Filling a Greasy Groove with a Polar Rim: A Small Helical Binder Against a Fis-like Protein

A helical protein surface often offers a binder two things at once: a shallow strip of greasy side chains that wants to be covered, and around it a rim of polar and charged groups that lose their contacts with water when covered and need partners in return. The target here, a putative Fis-like DNA-binding protein from a Betaproteobacteria bacterium, poses that problem. The binder is a chain of 80 residues, mostly helical. No measurement stands behind what follows: the structures and the verdicts on binding are all computed.

Target sequence: MSQNSGRPPRPEDTGIDETIRRSLDQYFKTLDGQQPHALYDMVIQAVERPLLDYVLAHYQGNISHAANALGITRNTLRKKLAQHQRSPAAISQRRASHSA

Starting binder sequence: SHYKISLKAKRNVLKEARKTLKKGEDEFLLRMLLYELAQNSTDSKKMMEKYKKIDSPEDVVKFLDEAEKAIEEEEKEAAQ

A model of the two together, with the target as the first chain:
Amino acid sequence: MSQNSGRPPRPEDTGIDETIRRSLDQYFKTLDGQQPHALYDMVIQAVERPLLDYVLAHYQGNISHAANALGITRNTLRKKLAQHQRSPAAISQRRASHSA
Amino acid sequence: SHYKISLKAKRNVLKEARKTLKKGEDEFLLRMLLYELAQNSTDSKKMMEKYKKIDSPEDVVKFLDEAEKAIEEEEKEAAQ
Repeated sequence: MSQNSGRPPRPEDTGIDETIRRSLDQYFKTLDGQQPHALYDMVIQAVERPLLDYVLAHYQGNISHAANALGITRNTLRKKLAQHQRSPAAISQRRASHSA
Repeated sequence: SHYKISLKAKRNVLKEARKTLKKGEDEFLLRMLLYELAQNSTDSKKMMEKYKKIDSPEDVVKFLDEAEKAIEEEEKEAAQ
């Protein structure tokens, strides 16, 4: 027994929970008492873009395969891609051979 | 609806977004701050469309410059 504390040593250890909490803490501090009104969309947008980019690239821009993997309809996926200004063709080109 | 944040809070968000961009360490927070600026702009539709097109640090800088200009115009109108 060489531990100095009965609790986990650090709350800033990695993980998505810690990342979200740290960013939200700073965000609320930045608002300085003002209230957010679009917090859900704000957080989901920040996560959703890299998710869509990855899945579309994995399936080489194939909407049907990507939608199936995401568990959403093709129409829903097209709507989300439009919200993020993404196209399947552009994502496929990013995965070609190499990028600078 | 009346969900706008104060001009002081917009300035804080702008300042934090510039700081976060410079550090380059917390893209999640940066995206949240950019979204906040876009949603609370006087022309939120236009600024949200620009936010969606951001794809490089240069795009972020241009977006922040435009957001700052819009805040300056709001500050001038509030001073009347």

On the target, Ile20, Leu24, Tyr27, Met42, Val43 and Ala46 supply most of the greasy strip. Gln26, Thr30, Gln34 and Asp41 lie along its polar edge, and Arg49, Arg86 and Arg94 add positive charge. The binder lays its helix 2 along the strip, with helix 1 and several loops reaching the edges. Each round below edits the working design, which is the best version so far.

The first round puts tyrosine in place of Asn12, tryptophan in place of Phe28 and serine in place of Leu29. In the binder, Asn12 rests on the target's Thr30, Phe28 covers Ile20, Ser23, Val43, Ala46 and Val47, and Leu29 packs against Ser23, Gln26 and Tyr27. For this triple variant, predicted affinity for the target falls far below that of the working design, which stays unchanged. The model no longer places the binder with confidence, so no new contacts can be read. Serine is small and polar, and probably cannot replace leucine's greasy contact, though the round does not separate the three edits.

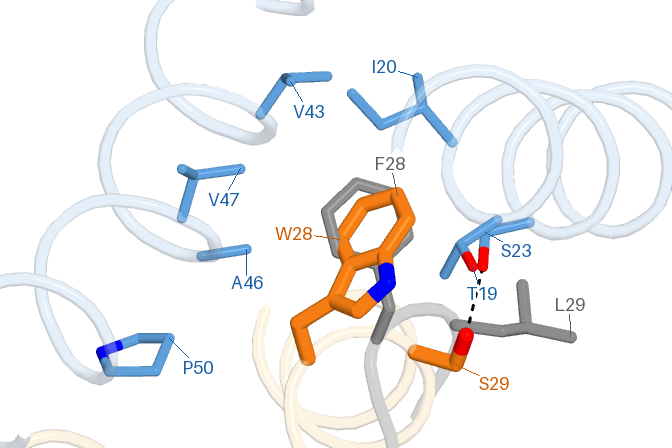
Tryptophan in place of Phe28 and serine in place of Leu29, with target residues Ile20, Ser23, Val43 and Ala46 among those drawn; the old side chains are gray, the new ones orange and the target's blue. Dashes in these pictures mark polar contacts in a single prediction; the description keeps to bonds found in a majority of the models.

The second round tries histidine in place of Tyr3, aspartate in place of Phe28, leucine in place of Tyr35 and leucine in place of Lys52. Tyr3 packs on the target's His37, Phe28 covers the greasy patch described above, Tyr35 touches Asp41, Met42 and Gln45, and Lys52 lies against Gln83 and Gln85. These edits, applied to this binder, are predicted to yield a much looser binder, and none is kept. Again there is no trustworthy placement to inspect. A charged aspartate facing Ile20 and Val43 is a likely contributor, since burying charge among greasy groups is costly.

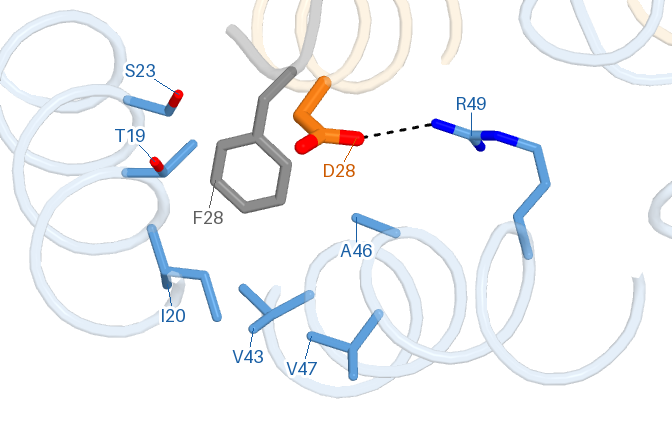
Aspartate in place of Phe28, near target residues Ile20, Val43, Ala46 and Val47.

The third round puts serine in place of Thr20, leucine in place of Phe28 and leucine in place of Met32. The binder's Thr20 has no steady contact with the target, while Met32 packs on the target's Leu24, Tyr27 and Met42. Carrying these edits, the binder is predicted to bind about as well as the working design, which is retained. Leu28 keeps Ile20 and Ser23 but gives up Val43, Ala46 and Val47; Leu32 holds Tyr27 and Met42 and adds Val43. Leucine is still greasy, which may be why the exchange costs little overall.

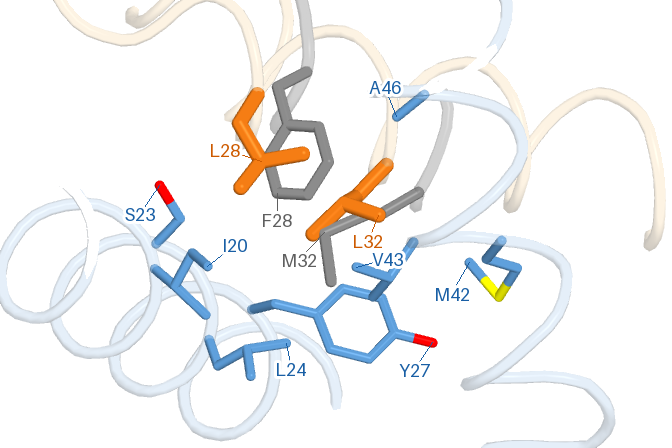
Leucine in place of Phe28 and of Met32, with target residues Ile20, Tyr27, Met42 and Val43 among those drawn.

Next come tyrosine in place of Leu29, glutamine in place of Arg31 and serine in place of Tyr35. The binder's Arg31 packs on the target's Ala46, with its charge uncomfortably close to that of Arg49; Leu29 and Tyr35 have the contacts already described. In this model, the three edits appear to leave the binder much worse at binding the target, and the working design stands. The pose is too uncertain to show what replaces the lost contacts. Removing the like charge at position 31 brings no visible rescue, and serine offers little surface where tyrosine had covered Met42.

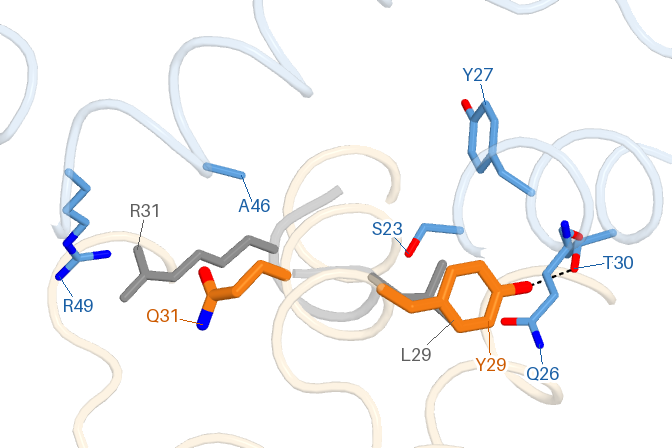
Tyrosine in place of Leu29 and glutamine in place of Arg31, with target residues Ser23, Tyr27, Ala46 and Arg49 among those drawn.

The fifth round puts leucine in place of Ala9 and asparagine in place of Lys52. Ala9, in helix 1, packs on the target's Gln34, and Lys52 on Gln83 and Gln85. For this pair, predicted affinity stays roughly level with the working design, and neither edit is adopted. Leu9 reaches Leu31 as well as Gln34. Asn52 packs on His84 and forms hydrogen bonds to Gln85 and, through its own backbone, to Arg86. Elsewhere the binder's Ile5 and Ser6 let go of Gln34, and Val13 lets go of Thr30, so gains and losses may cancel.

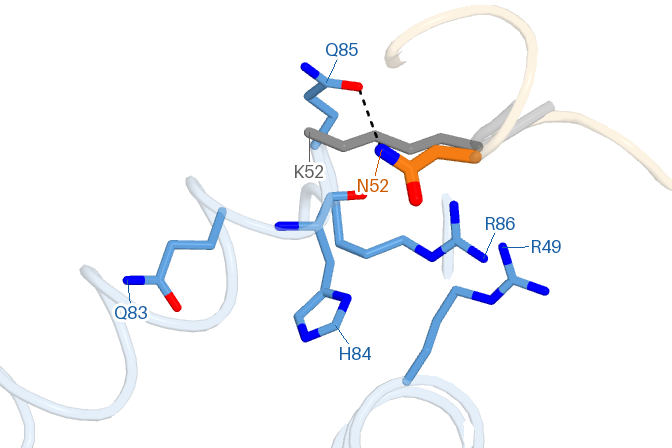
Asparagine in place of Lys52, near target residues Gln83, His84, Gln85 and Arg86.

The sixth round combines serine in place of Glu16, serine in place of Tyr35 and leucine in place of Lys53. Glu16 packs on the target's Gln26 and Thr30, and Lys53 on Gln85. The edits are predicted to yield a looser binder, so they are dropped. Ser16 hydrogen-bonds to Thr30 but no longer reaches Gln26, Ser35 only grazes Met42, and Leu53 has a marginal contact with Gln85. The short serines probably leave surface uncovered that the longer side chains had filled.

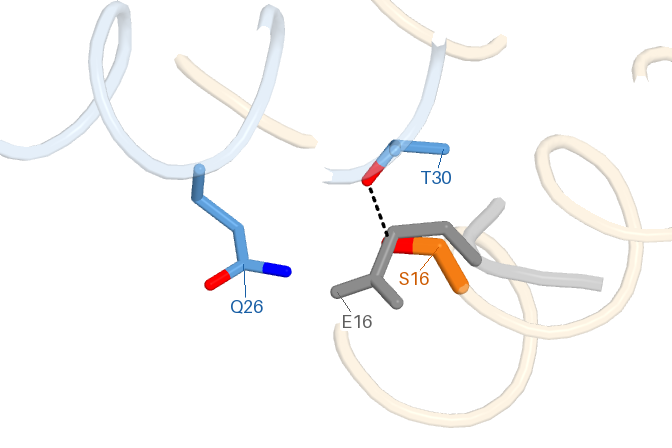
Serine in place of Glu16, beside target residues Gln26 and Thr30.

The seventh round puts phenylalanine in place of Tyr3, asparagine in place of Ile5 and tryptophan in place of Tyr35. Tyr3 packs on the target's His37, Ile5 on Gln34, and Tyr35 on Asp41, Met42 and Gln45. Carrying these edits, the binder is predicted to bind worse than the working design, which continues unaltered. Trp35 keeps all three contacts and adds Ala38, so lost packing at that position does not explain the result. Phe3, however, has no steady contact, Asn5 hardly meets Gln34, and the binder's Asp55 loses its salt bridge with Arg49. The weaker edges are the likelier cause.

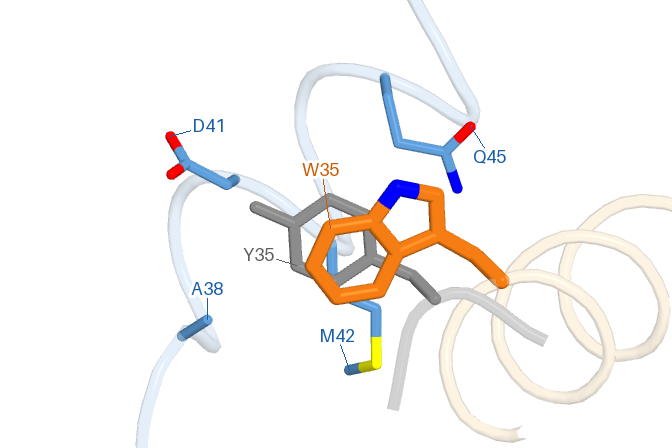
Tryptophan in place of Tyr35, among target residues Ala38, Asp41, Met42 and Gln45.

The eighth round tries phenylalanine in place of Val13, glycine in place of Glu16, isoleucine in place of Arg31 and arginine in place of Tyr35. Val13 packs on the target's Thr30; the other three keep the contacts given earlier. In this model, the set appears to leave the binder worse at binding the target, and it is set aside. No reliable pose remains from which to assign blame. Glycine has no side chain with which to cover Gln26 and Thr30, which may be part of the cost.

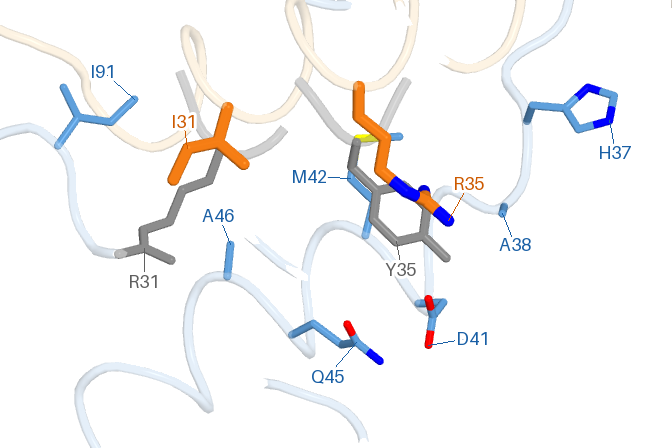
Arginine in place of Tyr35 and isoleucine in place of Arg31, with target residues Asp41, Met42, Gln45 and Ala46 among those drawn.

The ninth round puts leucine in place of Tyr3, histidine in place of Glu16 and tyrosine in place of Arg31, changing the contacts with His37, with Gln26 and Thr30, and with Ala46. For this variant, predicted affinity falls relative to the working design, and the edits go no further. His16 packs on Gln26 and hydrogen-bonds to Thr30, and Tyr31 moves onto Arg49. Leu3 finds no steady partner, and the binder's Asp55 again loses Arg49. Leucine lacks the aromatic ring that had faced His37, a plausible part of the loss.

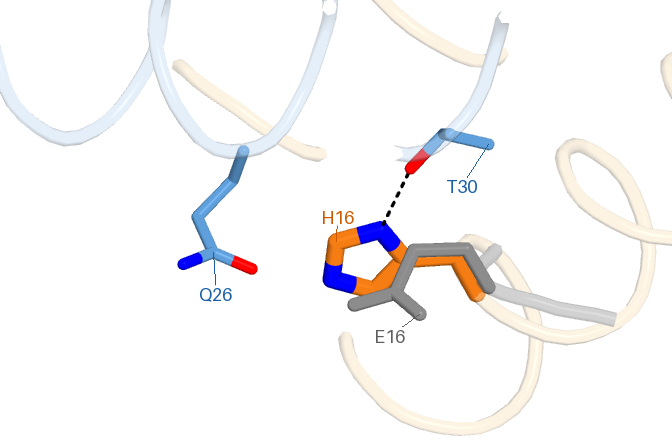
Histidine in place of Glu16, beside target residues Gln26 and Thr30.

The tenth round has two edits: histidine in place of Ser6, whose backbone hydrogen-bonds to the target's Gln34, and phenylalanine in place of Tyr35, which touches Asp41, Met42 and Gln45. Together they are predicted to yield a looser binder, and the working design is kept. His6 has only a faint contact with Gln34, and Phe35 retains Met42 alone. Phenylalanine is tyrosine without the hydroxyl, so it may suit the polar neighbors Asp41 and Gln45 less well. The binder's Tyr3, Ile5 and Asp55 also lose contacts, so the cause is shared.

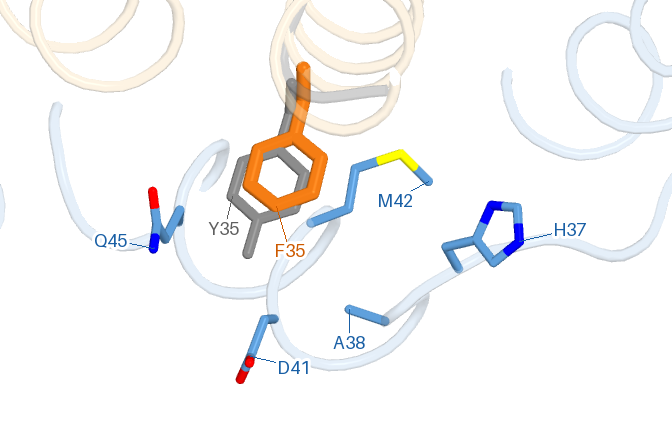
Phenylalanine in place of Tyr35, with target residues Ala38, Asp41, Met42 and Gln45 among those drawn.

The eleventh round puts threonine in place of Ile5, glutamate in place of Asp26 and alanine in place of Leu29. Ile5 packs on the target's Gln34, Asp26 hydrogen-bonds to Ser23, and Leu29 packs on Ser23, Gln26 and Tyr27. Carrying these edits, the binder is predicted to bind far worse than the working design, and all three are discarded. The placement is not dependable enough to describe. Alanine is probably too small to cover what leucine covered.

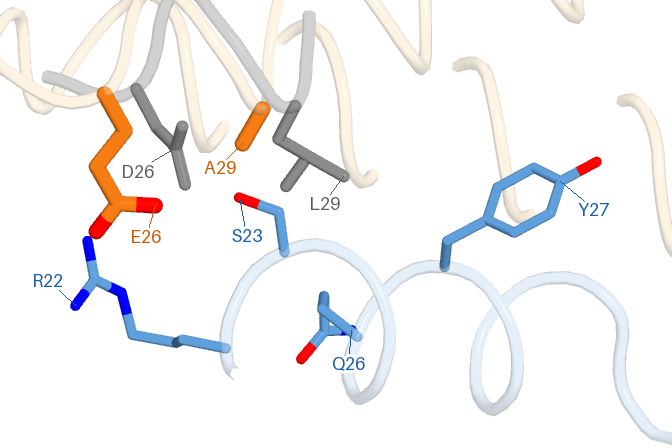
Alanine in place of Leu29 and glutamate in place of Asp26, near target residues Ser23, Gln26 and Tyr27.

The twelfth round puts valine in place of Ala9, phenylalanine in place of Met32 and arginine in place of Lys53. Ala9 packs on the target's Gln34, Met32 on Leu24, Tyr27 and Met42, and Lys53 on Gln85. In this model, the three edits appear to leave the binder better at binding the target, and all are carried forward. Phe32 now spans Ser23, Leu24, Tyr27, Met42, Val43 and Ala46, and Val9 adds Leu31, while Arg53 makes only slight contact with Arg49 and Gln85. The broad aromatic ring probably helps cover the greasy strip, though the edits were not tested apart.

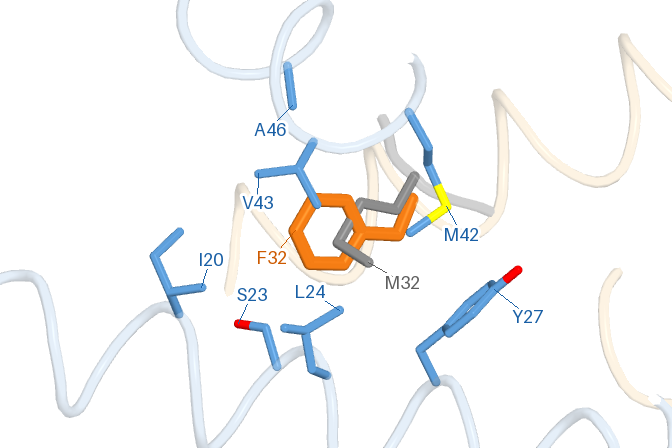
Phenylalanine in place of Met32, with target residues Leu24, Tyr27, Met42 and Val43 among those drawn.

The thirteenth round puts serine in place of Asn40 and lysine in place of Glu49, two binder residues with no steady contact. For this pair, predicted affinity rises relative to the working design, and both edits are adopted. Ser40 still touches nothing steadily, and Lys49 just reaches the target's Gln85. The side chain of the binder's Gln39 gains a hydrogen bond to the backbone of His37. These small changes do not fully explain the gain.

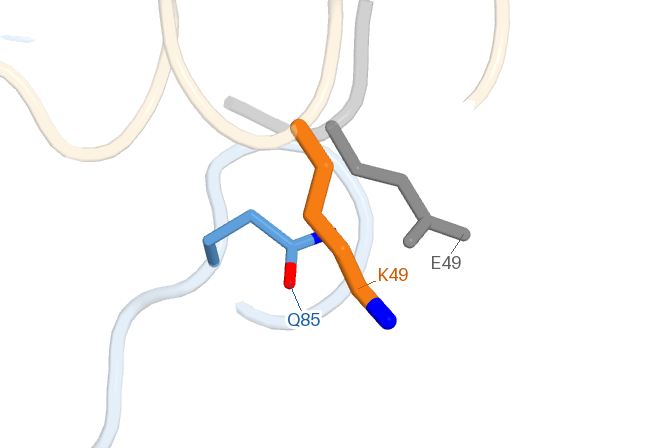
Lysine in place of Glu49, near target residue Gln85.

The fourteenth round puts leucine in place of Glu16, asparagine in place of Tyr35 and proline in place of Glu36. In the working design, Glu16 hydrogen-bonds to and packs on the target's Gln26; Tyr35 packs on Ala38, Asp41 and Met42 and hydrogen-bonds to Asp41; Glu36 hydrogen-bonds to Tyr27 and packs on it and Leu31. The edits are predicted to yield a looser binder, and the working design is unchanged. Leu16 has only weak contact with Gln26 and Thr30, Asn35 keeps just Met42, and Pro36 just Tyr27. The polar partners of Gln26, Asp41 and Tyr27 are gone, and proline tends to disturb the middle of a helix.

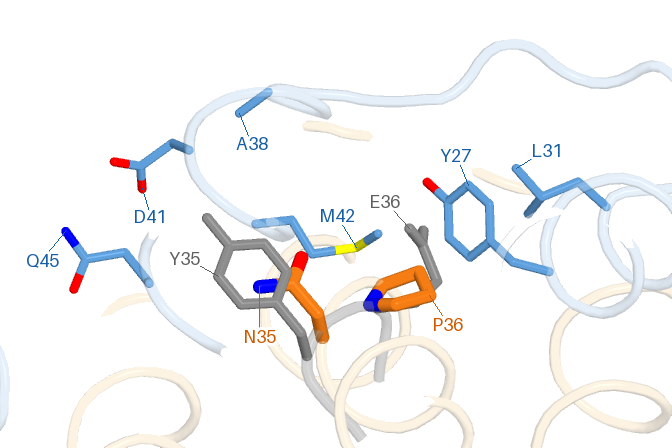
Asparagine in place of Tyr35 and proline in place of Glu36, with target residues Tyr27, Leu31, Asp41 and Met42 among those drawn.

The fifteenth round puts proline in place of Glu27, leucine in place of Phe28, asparagine in place of Glu36 and glutamate in place of Lys45. Glu27 and Lys45 have no steady contact; Phe28 now packs on the target's Thr19, Ile20 and Val47, and Glu36 is as before. Carrying these edits, the binder is predicted to bind better than the working design, and all four are kept. Leu28 settles on Ile20 and Ser23, and Asn36 keeps its hydrogen bond to Tyr27 while losing Leu31. The binder's Tyr3 gains a side-chain hydrogen bond to the backbone of Gln35 and packs on Pro36. That firmer edge may help, but no single edit can be credited.

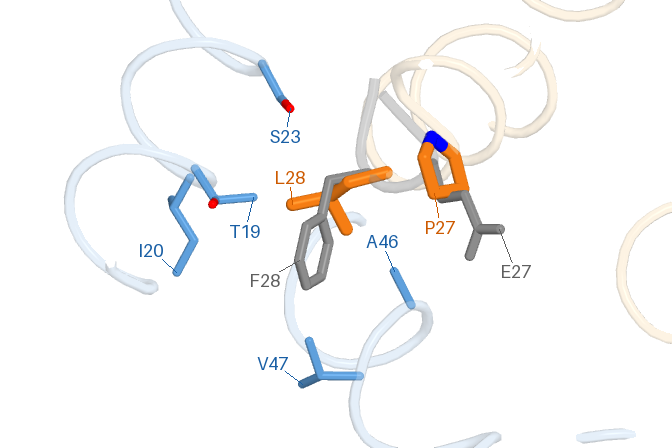
Leucine in place of Phe28 and proline in place of Glu27, with target residues Thr19, Ile20, Ser23 and Val47 among those drawn.

The sixteenth round puts phenylalanine in place of Tyr3, isoleucine in place of Glu16, aspartate in place of Tyr35 and tyrosine in place of Arg53. Tyr3 meets the target's Gln35, Pro36 and His37; Glu16 meets Gln26 and Thr30; Tyr35 meets Ala38, Asp41 and Met42; Arg53 packs on Gln85. In this model, the edits appear to leave the binder worse at binding the target, and none is retained. Phe3 keeps only His37, Ile16 only Thr30 and Asp35 only Met42, while Tyr53 still packs on Gln85. Hydrogen bonds to Gln35, Gln26 and Asp41 vanish together, and a negative charge at position 35 probably sits poorly near Asp41.

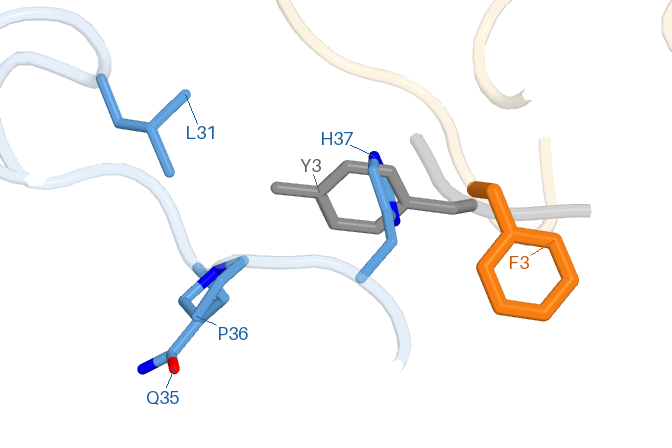
Phenylalanine in place of Tyr3, near target residues Gln35, Pro36 and His37.

The seventeenth round puts histidine in place of Gln39, threonine in place of Ser56 and alanine in place of Val60. Gln39 hydrogen-bonds to the backbone of the target's His37; the other two have no steady contact. For this variant, predicted affinity stays about level, and the working design remains in place. His39 hydrogen-bonds to His37 and packs on it and Ala38, and the binder's Asp55 gains a salt bridge with Arg86. Histidine, also polar, seems an adequate substitute for glutamine, but the added contacts bring no clear predicted benefit.

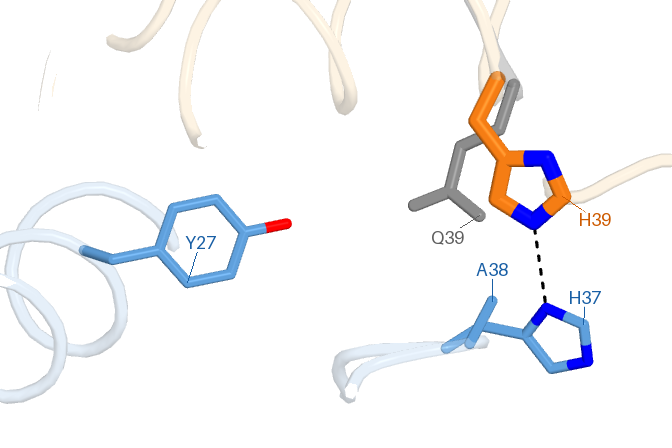
Histidine in place of Gln39, near target residues Tyr27, His37 and Ala38.

The eighteenth round puts lysine in place of Ser6, threonine in place of Val13, lysine in place of Glu16 and valine in place of Leu33. Ser6 hydrogen-bonds to the target's Gln34 through its backbone, Val13 and Leu33 pack on Thr30, and Glu16 meets Gln26 and Thr30. The edits are predicted to yield a looser binder, and they are not taken up. Lys6 keeps the backbone hydrogen bond and packs on Gln34, and Lys16 still holds Gln26 and Thr30. Thr13 barely meets Thr30, however, Val33 only brushes Tyr27, and the binder's Asp55 loses its salt bridge with Arg94. Thinner greasy cover and the lost charge pair are the likely costs.

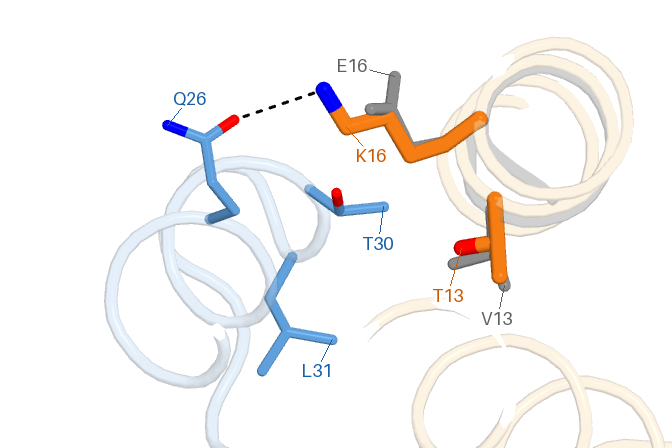
Lysine in place of Glu16 and threonine in place of Val13, near target residues Gln26, Thr30 and Leu31.

The best design overall is therefore the one set in the fifteenth round, carrying the edits of the twelfth, thirteenth and fifteenth. It is predicted to bind far better than the starting binder, and its modelled interface is confident.

Final binder sequence: SHYKISLKVKRNVLKEARKTLKKGEDPLLLRFLLYNLAQSSTDSEKMMKKYKRIDSPEDVVKFLDEAEKAIEEEEKEAAQ

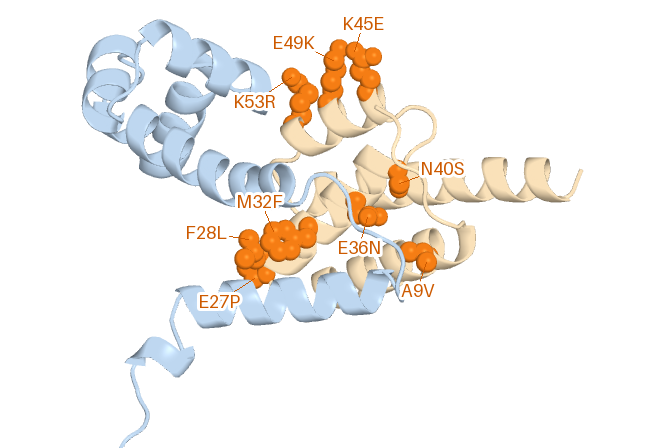
The whole final complex, target pale blue and binder pale orange, with the side chains that differ from the start shown as orange spheres.

What this target wants, as the predictions have it, is a greasy helix with polar ends. At the center, binder position 32 favors a large greasy side chain: phenylalanine came in with a gain, and leucine with no clear change. Position 28 accepts phenylalanine or leucine over Ile20 and Ser23, while tryptophan and aspartate appeared only in rounds that fell sharply. Leu29 is best left alone, since serine, tyrosine and alanine all came with large predicted losses.

The rim calls for side chains that pair as well as pack. Tyr35 covers Met42 and hydrogen-bonds to Asp41; every replacement tried there, whether greasy, small, polar or charged, came in a losing round, though never alone. Glu16, facing Gln26 and Thr30, has the same history and the same caveat. Tyr3 suits the stretch from Gln35 to His37 better than the alternatives tried. Position 36 should keep a polar group for Tyr27, where asparagine serves and proline is a poor prospect, and position 39 can use glutamine or histidine near His37. Asp55 is worth preserving for its pairing with the target's arginines.

The predictions therefore favor filling the greasy strip without burying charge in it, giving the polar edge real partners, and avoiding small side chains where broad contact is needed. Because most edits arrived in groups, these are preferences to test one at a time.